The target is a bacterial acylphosphatase.

Target sequence: MAKRFVVYGRVQGVGFRYFTWKEAEKIGIKGTVRNCVDGSVEIVAEGNDEQLQDFYNWLKVGPRTASVKRVLEDYIENKRYSDFSIIHR

Starting minibinder sequence: QNLSEEEREKEIRYQEAKEQLKALKKILKKKAKNSGSKEFKKYADEQMMNMDMLLDRLERSKENSEKRERAVELAFDLLNGIRRILKEQ

Predicted structure:
Amino acid sequence: MAKRFVVYGRVQGVGFRYFTWKEAEKIGIKGTVRNCVDGSVEIVAEGNDEQLQDFYNWLKVGPRTASVKRVLEDYIENKRYSDFSIIHR
Amino acid sequence: QNLSEEEREKEIRYQEAKEQLKALKKILKKKAKNSGSKEFKKYADEQMMNMDMLLDRLERSKENSEKRERAVELAFDLLNGIRRILKEQ
């Protein structure tokens, strides 16, 4: 099962991608995280329902350094990622 | 003649990431030692562990361009987040 999350707020240049990667590794989420041109952060996440719910709950809060305003989520096709990685813009 | 301009820029950025992690770790250690806040000391310990992990990843990945570039991005993202917290102190 896979979801795409788009996170809005003060979320770029504040360590958000690092802690998203660390949390994904901890939960067992595969996929990617990247900064978007509009100032948001996009995450592709693959996992089971419990993993994805735990990850979503974390994203709504984020790390201390970030200020998350909104998290949009959509189901997407599973691409069978082997790890979770930060992507260059 | 040796490296393309792009490869030279990546090498500079890689070395910068390592140096900035080492430098900020020293600053953070000093601030934690001088702080009366147990909460700040705990935060500093956690970030020093994160910085040590990234320094290790940077060293272990020095010959793999893609893996190294991911570690560099994680490093700068973490550095930016920690610096933001230190400004708020």

Every structure and binding outcome here comes from a prediction of the interface, not from an experiment.

The first mutant, I85->L in helix 3 of the binder, gives a predicted gain in affinity over the starting design. I85 rests against target T65, whereas leucine keeps that contact and also reaches R64 in the same loop. The two side chains are equal in size, so the benefit probably comes from shape, with leucine branching farther from the backbone. This mutant becomes the template, the best design so far, on which the next substitution is made.

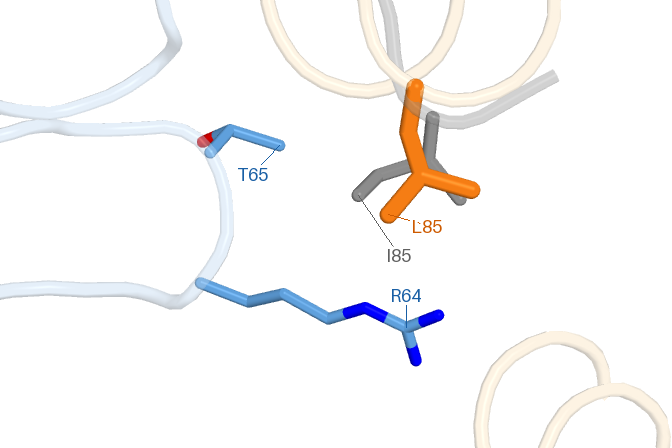
Binder substitution I85->L beside target R64 and T65, with the old side chain in gray, the new one in orange and target residues in blue. Dashes in these pictures mark polar contacts in a single prediction; some don't hold up in repeat predictions, and the text doesn't count them.

In helix 2, M53->F is expected to reduce affinity sharply relative to the template. M53 lies against the aromatic rings of target Y18 and W21, and with phenylalanine the binder can no longer be placed reliably on the target. A flexible methionine can presumably mould itself to these rings in a way that a rigid phenyl group cannot. The template keeps M53.

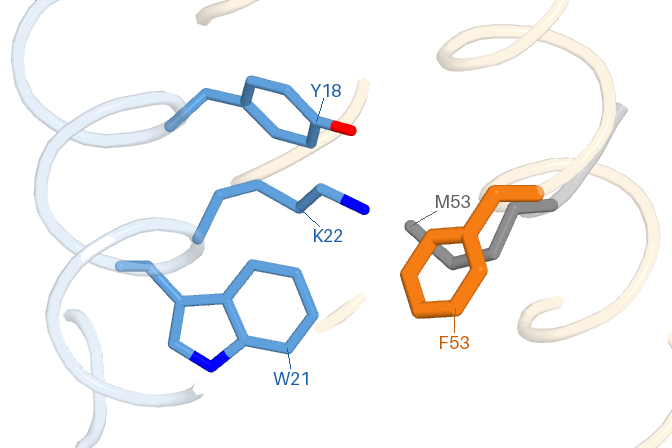
Binder substitution M53->F with target Y18, W21 and K22.

R70->A, in helix 3, produces a large predicted loss. The template's arginine forms a salt bridge with target D83 and leans on target S85, while the mutant yields no trustworthy model of the complex. Alanine has neither the charge nor the reach to pair with the aspartate, which suggests that this pairing helps to anchor the helix. R70 is retained.

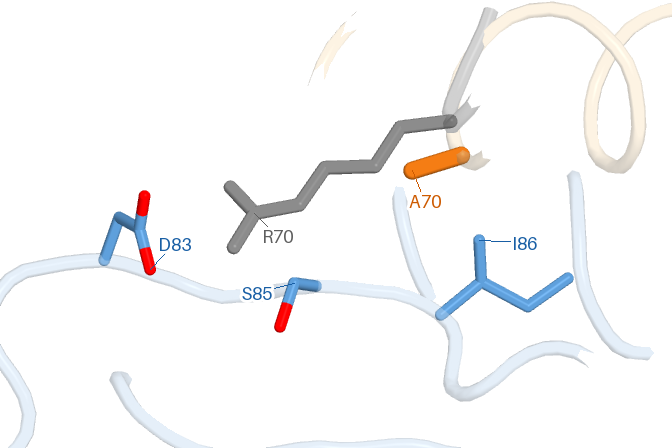
Binder substitution R70->A with target D83, S85 and I86.

For L78->I, also in helix 3, the predicted loss is large. L78 sits against Y18 and F19 on a target helix, and the isoleucine mutant has no well-defined binding mode. Because size and hydrophobicity hardly change, the likely cause is shape: isoleucine branches next to the backbone and may fit poorly against these rings. The substitution is dropped.

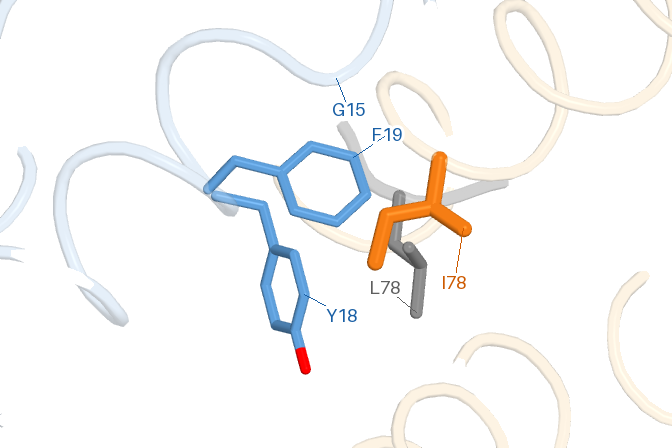
Binder substitution L78->I with target G15, Y18 and F19.

At the same position, L78->F is expected to reduce affinity. Phenylalanine still meets target Y18 and F19, but binder E73 loses contact with target I86, and binder R84 with target V14. The larger ring may shift helix 3 enough to loosen it on either side. Together with the isoleucine mutant, this points to a site that fits leucine closely, and L78 stays.

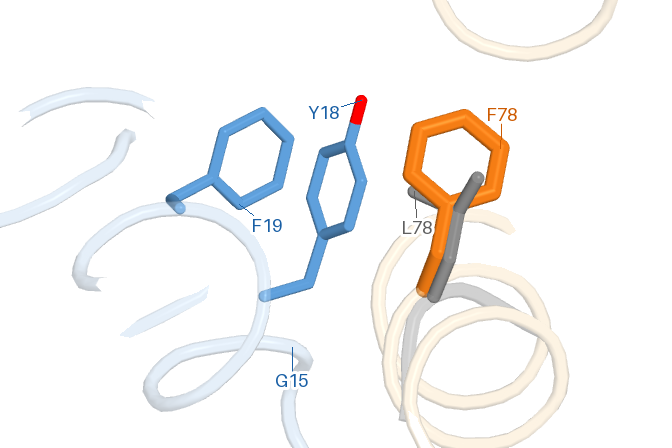
Binder substitution L78->F with target G15, Y18 and F19.

The helix 2 mutant N50->F shows a large predicted loss. N50 hydrogen-bonds to target Y18 and K22 and also rests against the tyrosine. A phenyl ring cannot make these bonds, and their removal or the added bulk may explain why no dependable complex is predicted. The template is unchanged.

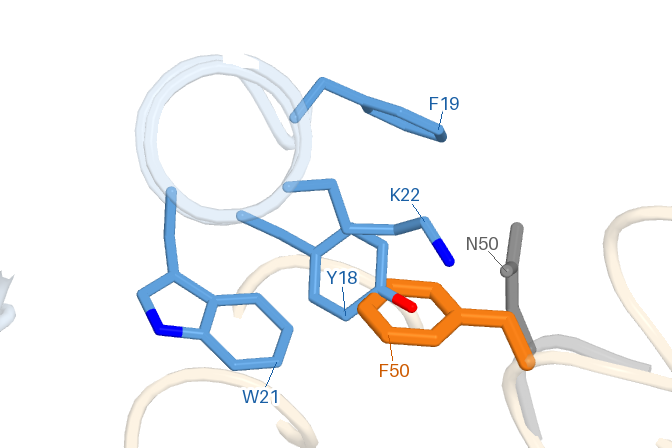
Binder substitution N50->F, overlaid on the template's pose, with target Y18, F19, W21 and K22.

Near the binder's C-terminus, E88->V brings a predicted loss in affinity. E88 only grazes target R10, and valine makes no persistent contact with the target. So marginal a contact explains little, although longer-range attraction to the arginine or the lower helix propensity of valine could matter. E88 is kept.

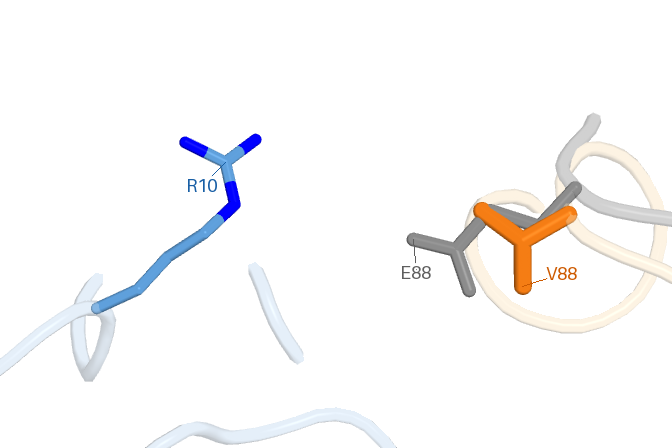
Binder substitution E88->V with target R10.

L54->F, in helix 2, is expected to reduce affinity greatly. L54 touches target Y18, as do binder N50, M53, L74 and L78, and the mutant's placement on the target is uncertain. The space around this tyrosine is probably too crowded to admit another ring at position 54. Leucine remains in the template.

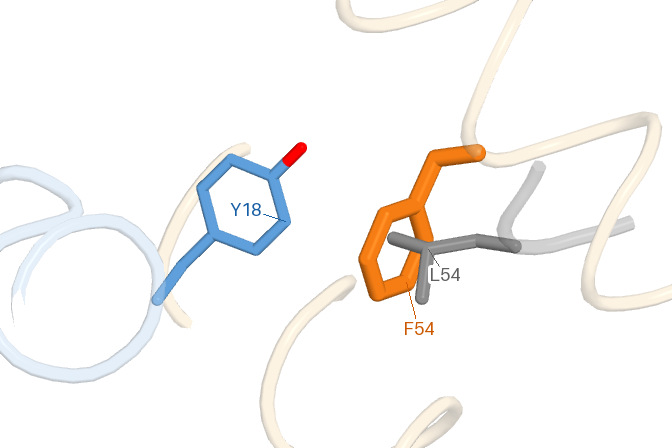
Binder substitution L54->F with target Y18.

With D77->Y, in helix 3, there is a large predicted loss. D77 hydrogen-bonds to the backbone of target F16, R17 and Y18, forms a salt bridge with R17, and makes a backbone-to-backbone hydrogen bond with target G15. A small carboxylate suits this site at the start of a target helix, where backbone NH groups are typically free to donate bonds. Tyrosine is bulky and uncharged, which plausibly accounts for the lack of a credible bound model. D77 is retained.

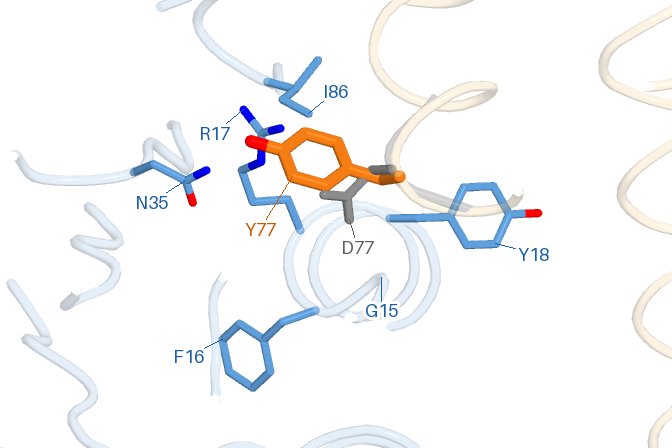
Binder substitution D77->Y, overlaid on the template's pose, with target G15, F16, R17, Y18, N35 and I86.

Y43->E, in helix 2, leaves predicted affinity about the same. Y43 makes only glancing contact with target R64 and T65. Glutamate forms a salt bridge with R64, but binder L85 loses its contacts with both of these target residues. The new charge pair and the lost packing may cancel, and the substitution is not carried forward.

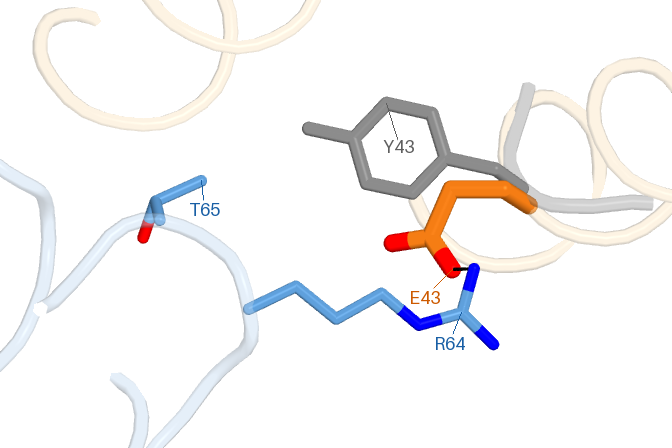
Binder substitution Y43->E with target R64 and T65.

Y43->R, at the same site, results in a large predicted loss. Where tyrosine brushes target R64 and T65, arginine leaves the binder without a reliable docking position. Repulsion from target R64 is a reasonable inference, given that glutamate at this position pairs with it. The template keeps Y43.

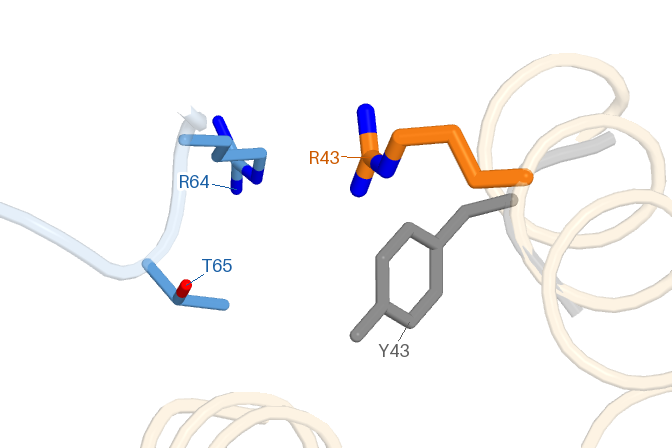
Binder substitution Y43->R with target R64 and T65.

N80->D, in helix 3, is expected to enhance affinity substantially. Both asparagine and aspartate lie against target G13. Elsewhere, binder D77 loses its backbone hydrogen bond to target G15, binder R84 its contact with target V14, and binder L85 its contact with target T65, so the contacts do not explain the gain. One possibility is that a negative charge suits a loop flanked in the target sequence by R10 and R17. The mutant, carrying N80->D/I85->L, becomes the template.

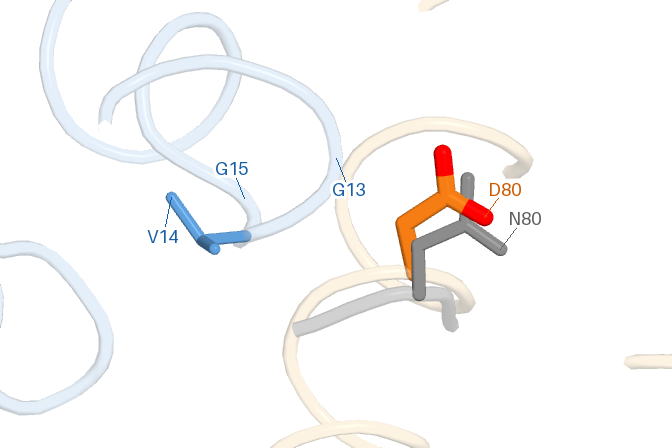
Binder substitution N80->D with target G13, V14 and G15.

Against this template, Y43->W gives a large predicted loss. Y43 now rests against target R64, and tryptophan does the same. The contacts that disappeared with N80->D all return, so the contact pattern offers no clear cause. The larger ring may be awkward to accommodate beside the target loop, and additional contacts evidently need not mean higher predicted affinity. Y43 stays.

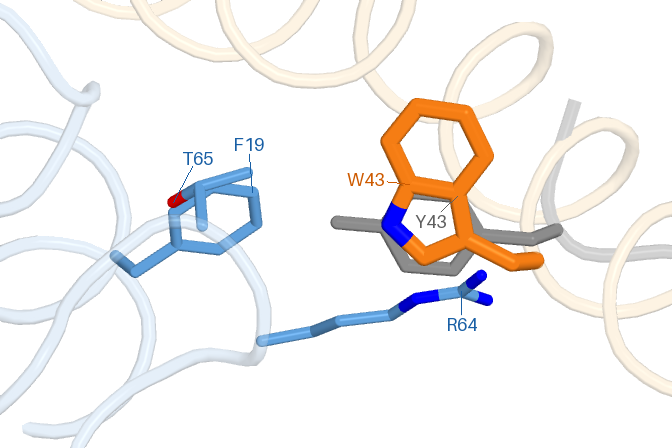
Binder substitution Y43->W with target F19, R64 and T65.

The helix 3 mutant R84->V shows a predicted gain. R84 touches target R10 and T65, which brings its positive charge close to that of R10. Valine keeps the T65 contact and lies against target V14 instead of R10. Relief of charge repulsion and the new hydrophobic contact probably both contribute, although this mutant cannot separate them. The template now carries N80->D/R84->V/I85->L.

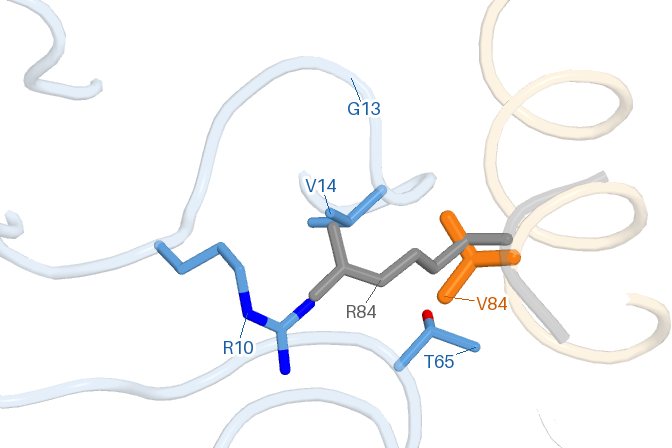
Binder substitution R84->V with target R10, G13, V14 and T65.

In helix 2, N50->W is expected to reduce affinity markedly. Tryptophan still touches target Y18 and K22, but the hydrogen bonds that asparagine makes to them are gone. Binder D77 gains a packing contact with target Y18, while binder Q47 parts from target F19 and binder M53 from target Y18. As with phenylalanine, the result suggests that aromatic bulk cannot replace a compact hydrogen-bonding group here. N50 is kept.

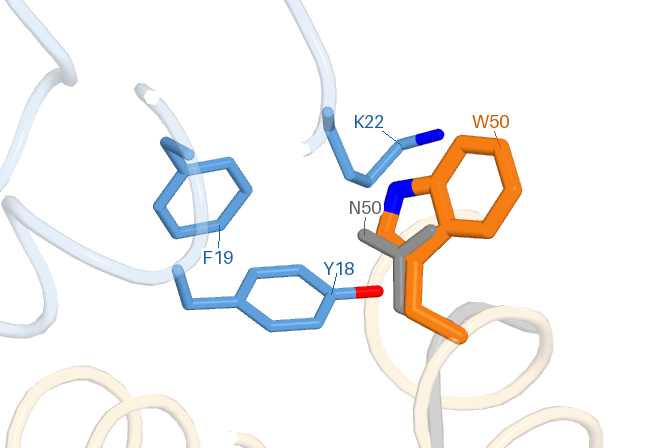
Binder substitution N50->W with target Y18, F19 and K22.

G81->I, in helix 3, leads to a large predicted loss. G81 just skims target V14, G15 and T65, and no convincing complex emerges with isoleucine. The absence of a side chain may be what lets the helix approach these loops, leaving too little room for a branched residue. The template retains G81.

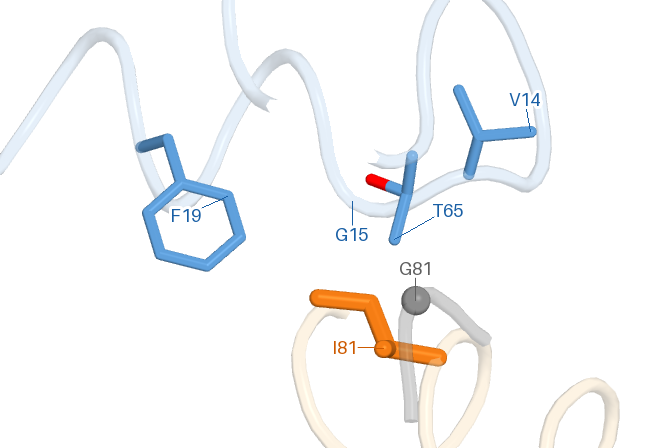
Binder substitution G81->I with target V14, G15, F19 and T65.

The best design overall is N80->D/R84->V/I85->L, which has a confidently modelled interface and a large predicted gain in affinity over the starting design.

Final sequence: QNLSEEEREKEIRYQEAKEQLKALKKILKKKAKNSGSKEFKKYADEQMMNMDMLLDRLERSKENSEKRERAVELAFDLLDGIRVLLKEQ

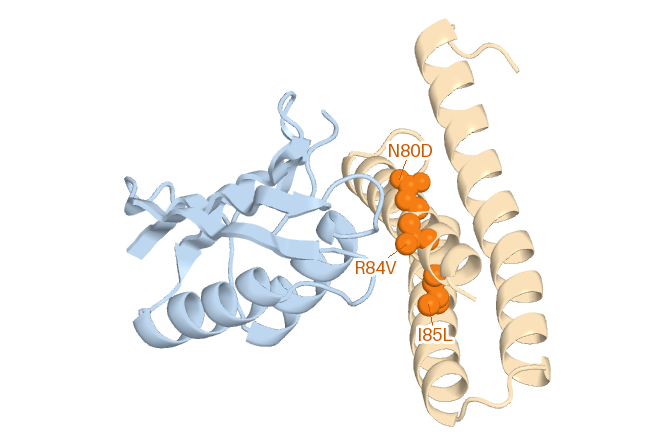
The whole final complex, with the target in pale blue, the binder in pale orange and the side chains that differ from the start as orange spheres.

The predictions favor a binder that surrounds target Y18 and its neighbours F19 and W21 with closely fitting, non-aromatic side chains from helices 2 and 3. On the binder, this means a flexible methionine at 53, leucines at 54 and 78, and a compact asparagine at 50 that hydrogen-bonds to target Y18 and K22. Charged residues appear to anchor this patch, with binder D77 engaging target R17 and the adjoining backbone, and binder R70 pairing with target D83. The final model also places binder L74 against target Y18, W21 and I86, and shows salt bridges from binder E39 to target R64 and from binder E73 to target R17, although no substitution tests these positions.

Along the target loops that carry G13 and T65, the predictions favor an aspartate at binder position 80, glycine at 81, a small hydrophobic residue at 84 and leucine at 85, with glutamate preferred to valine at 88. Binder position 43 accepts tyrosine or glutamate, but arginine and tryptophan are disfavored. The predictions also argue against aromatic rings at binder positions 50, 53, 54, 77 and 78, isoleucine at 78 or 81, removal of the charged anchors, and positive charge close to target R10 or R64.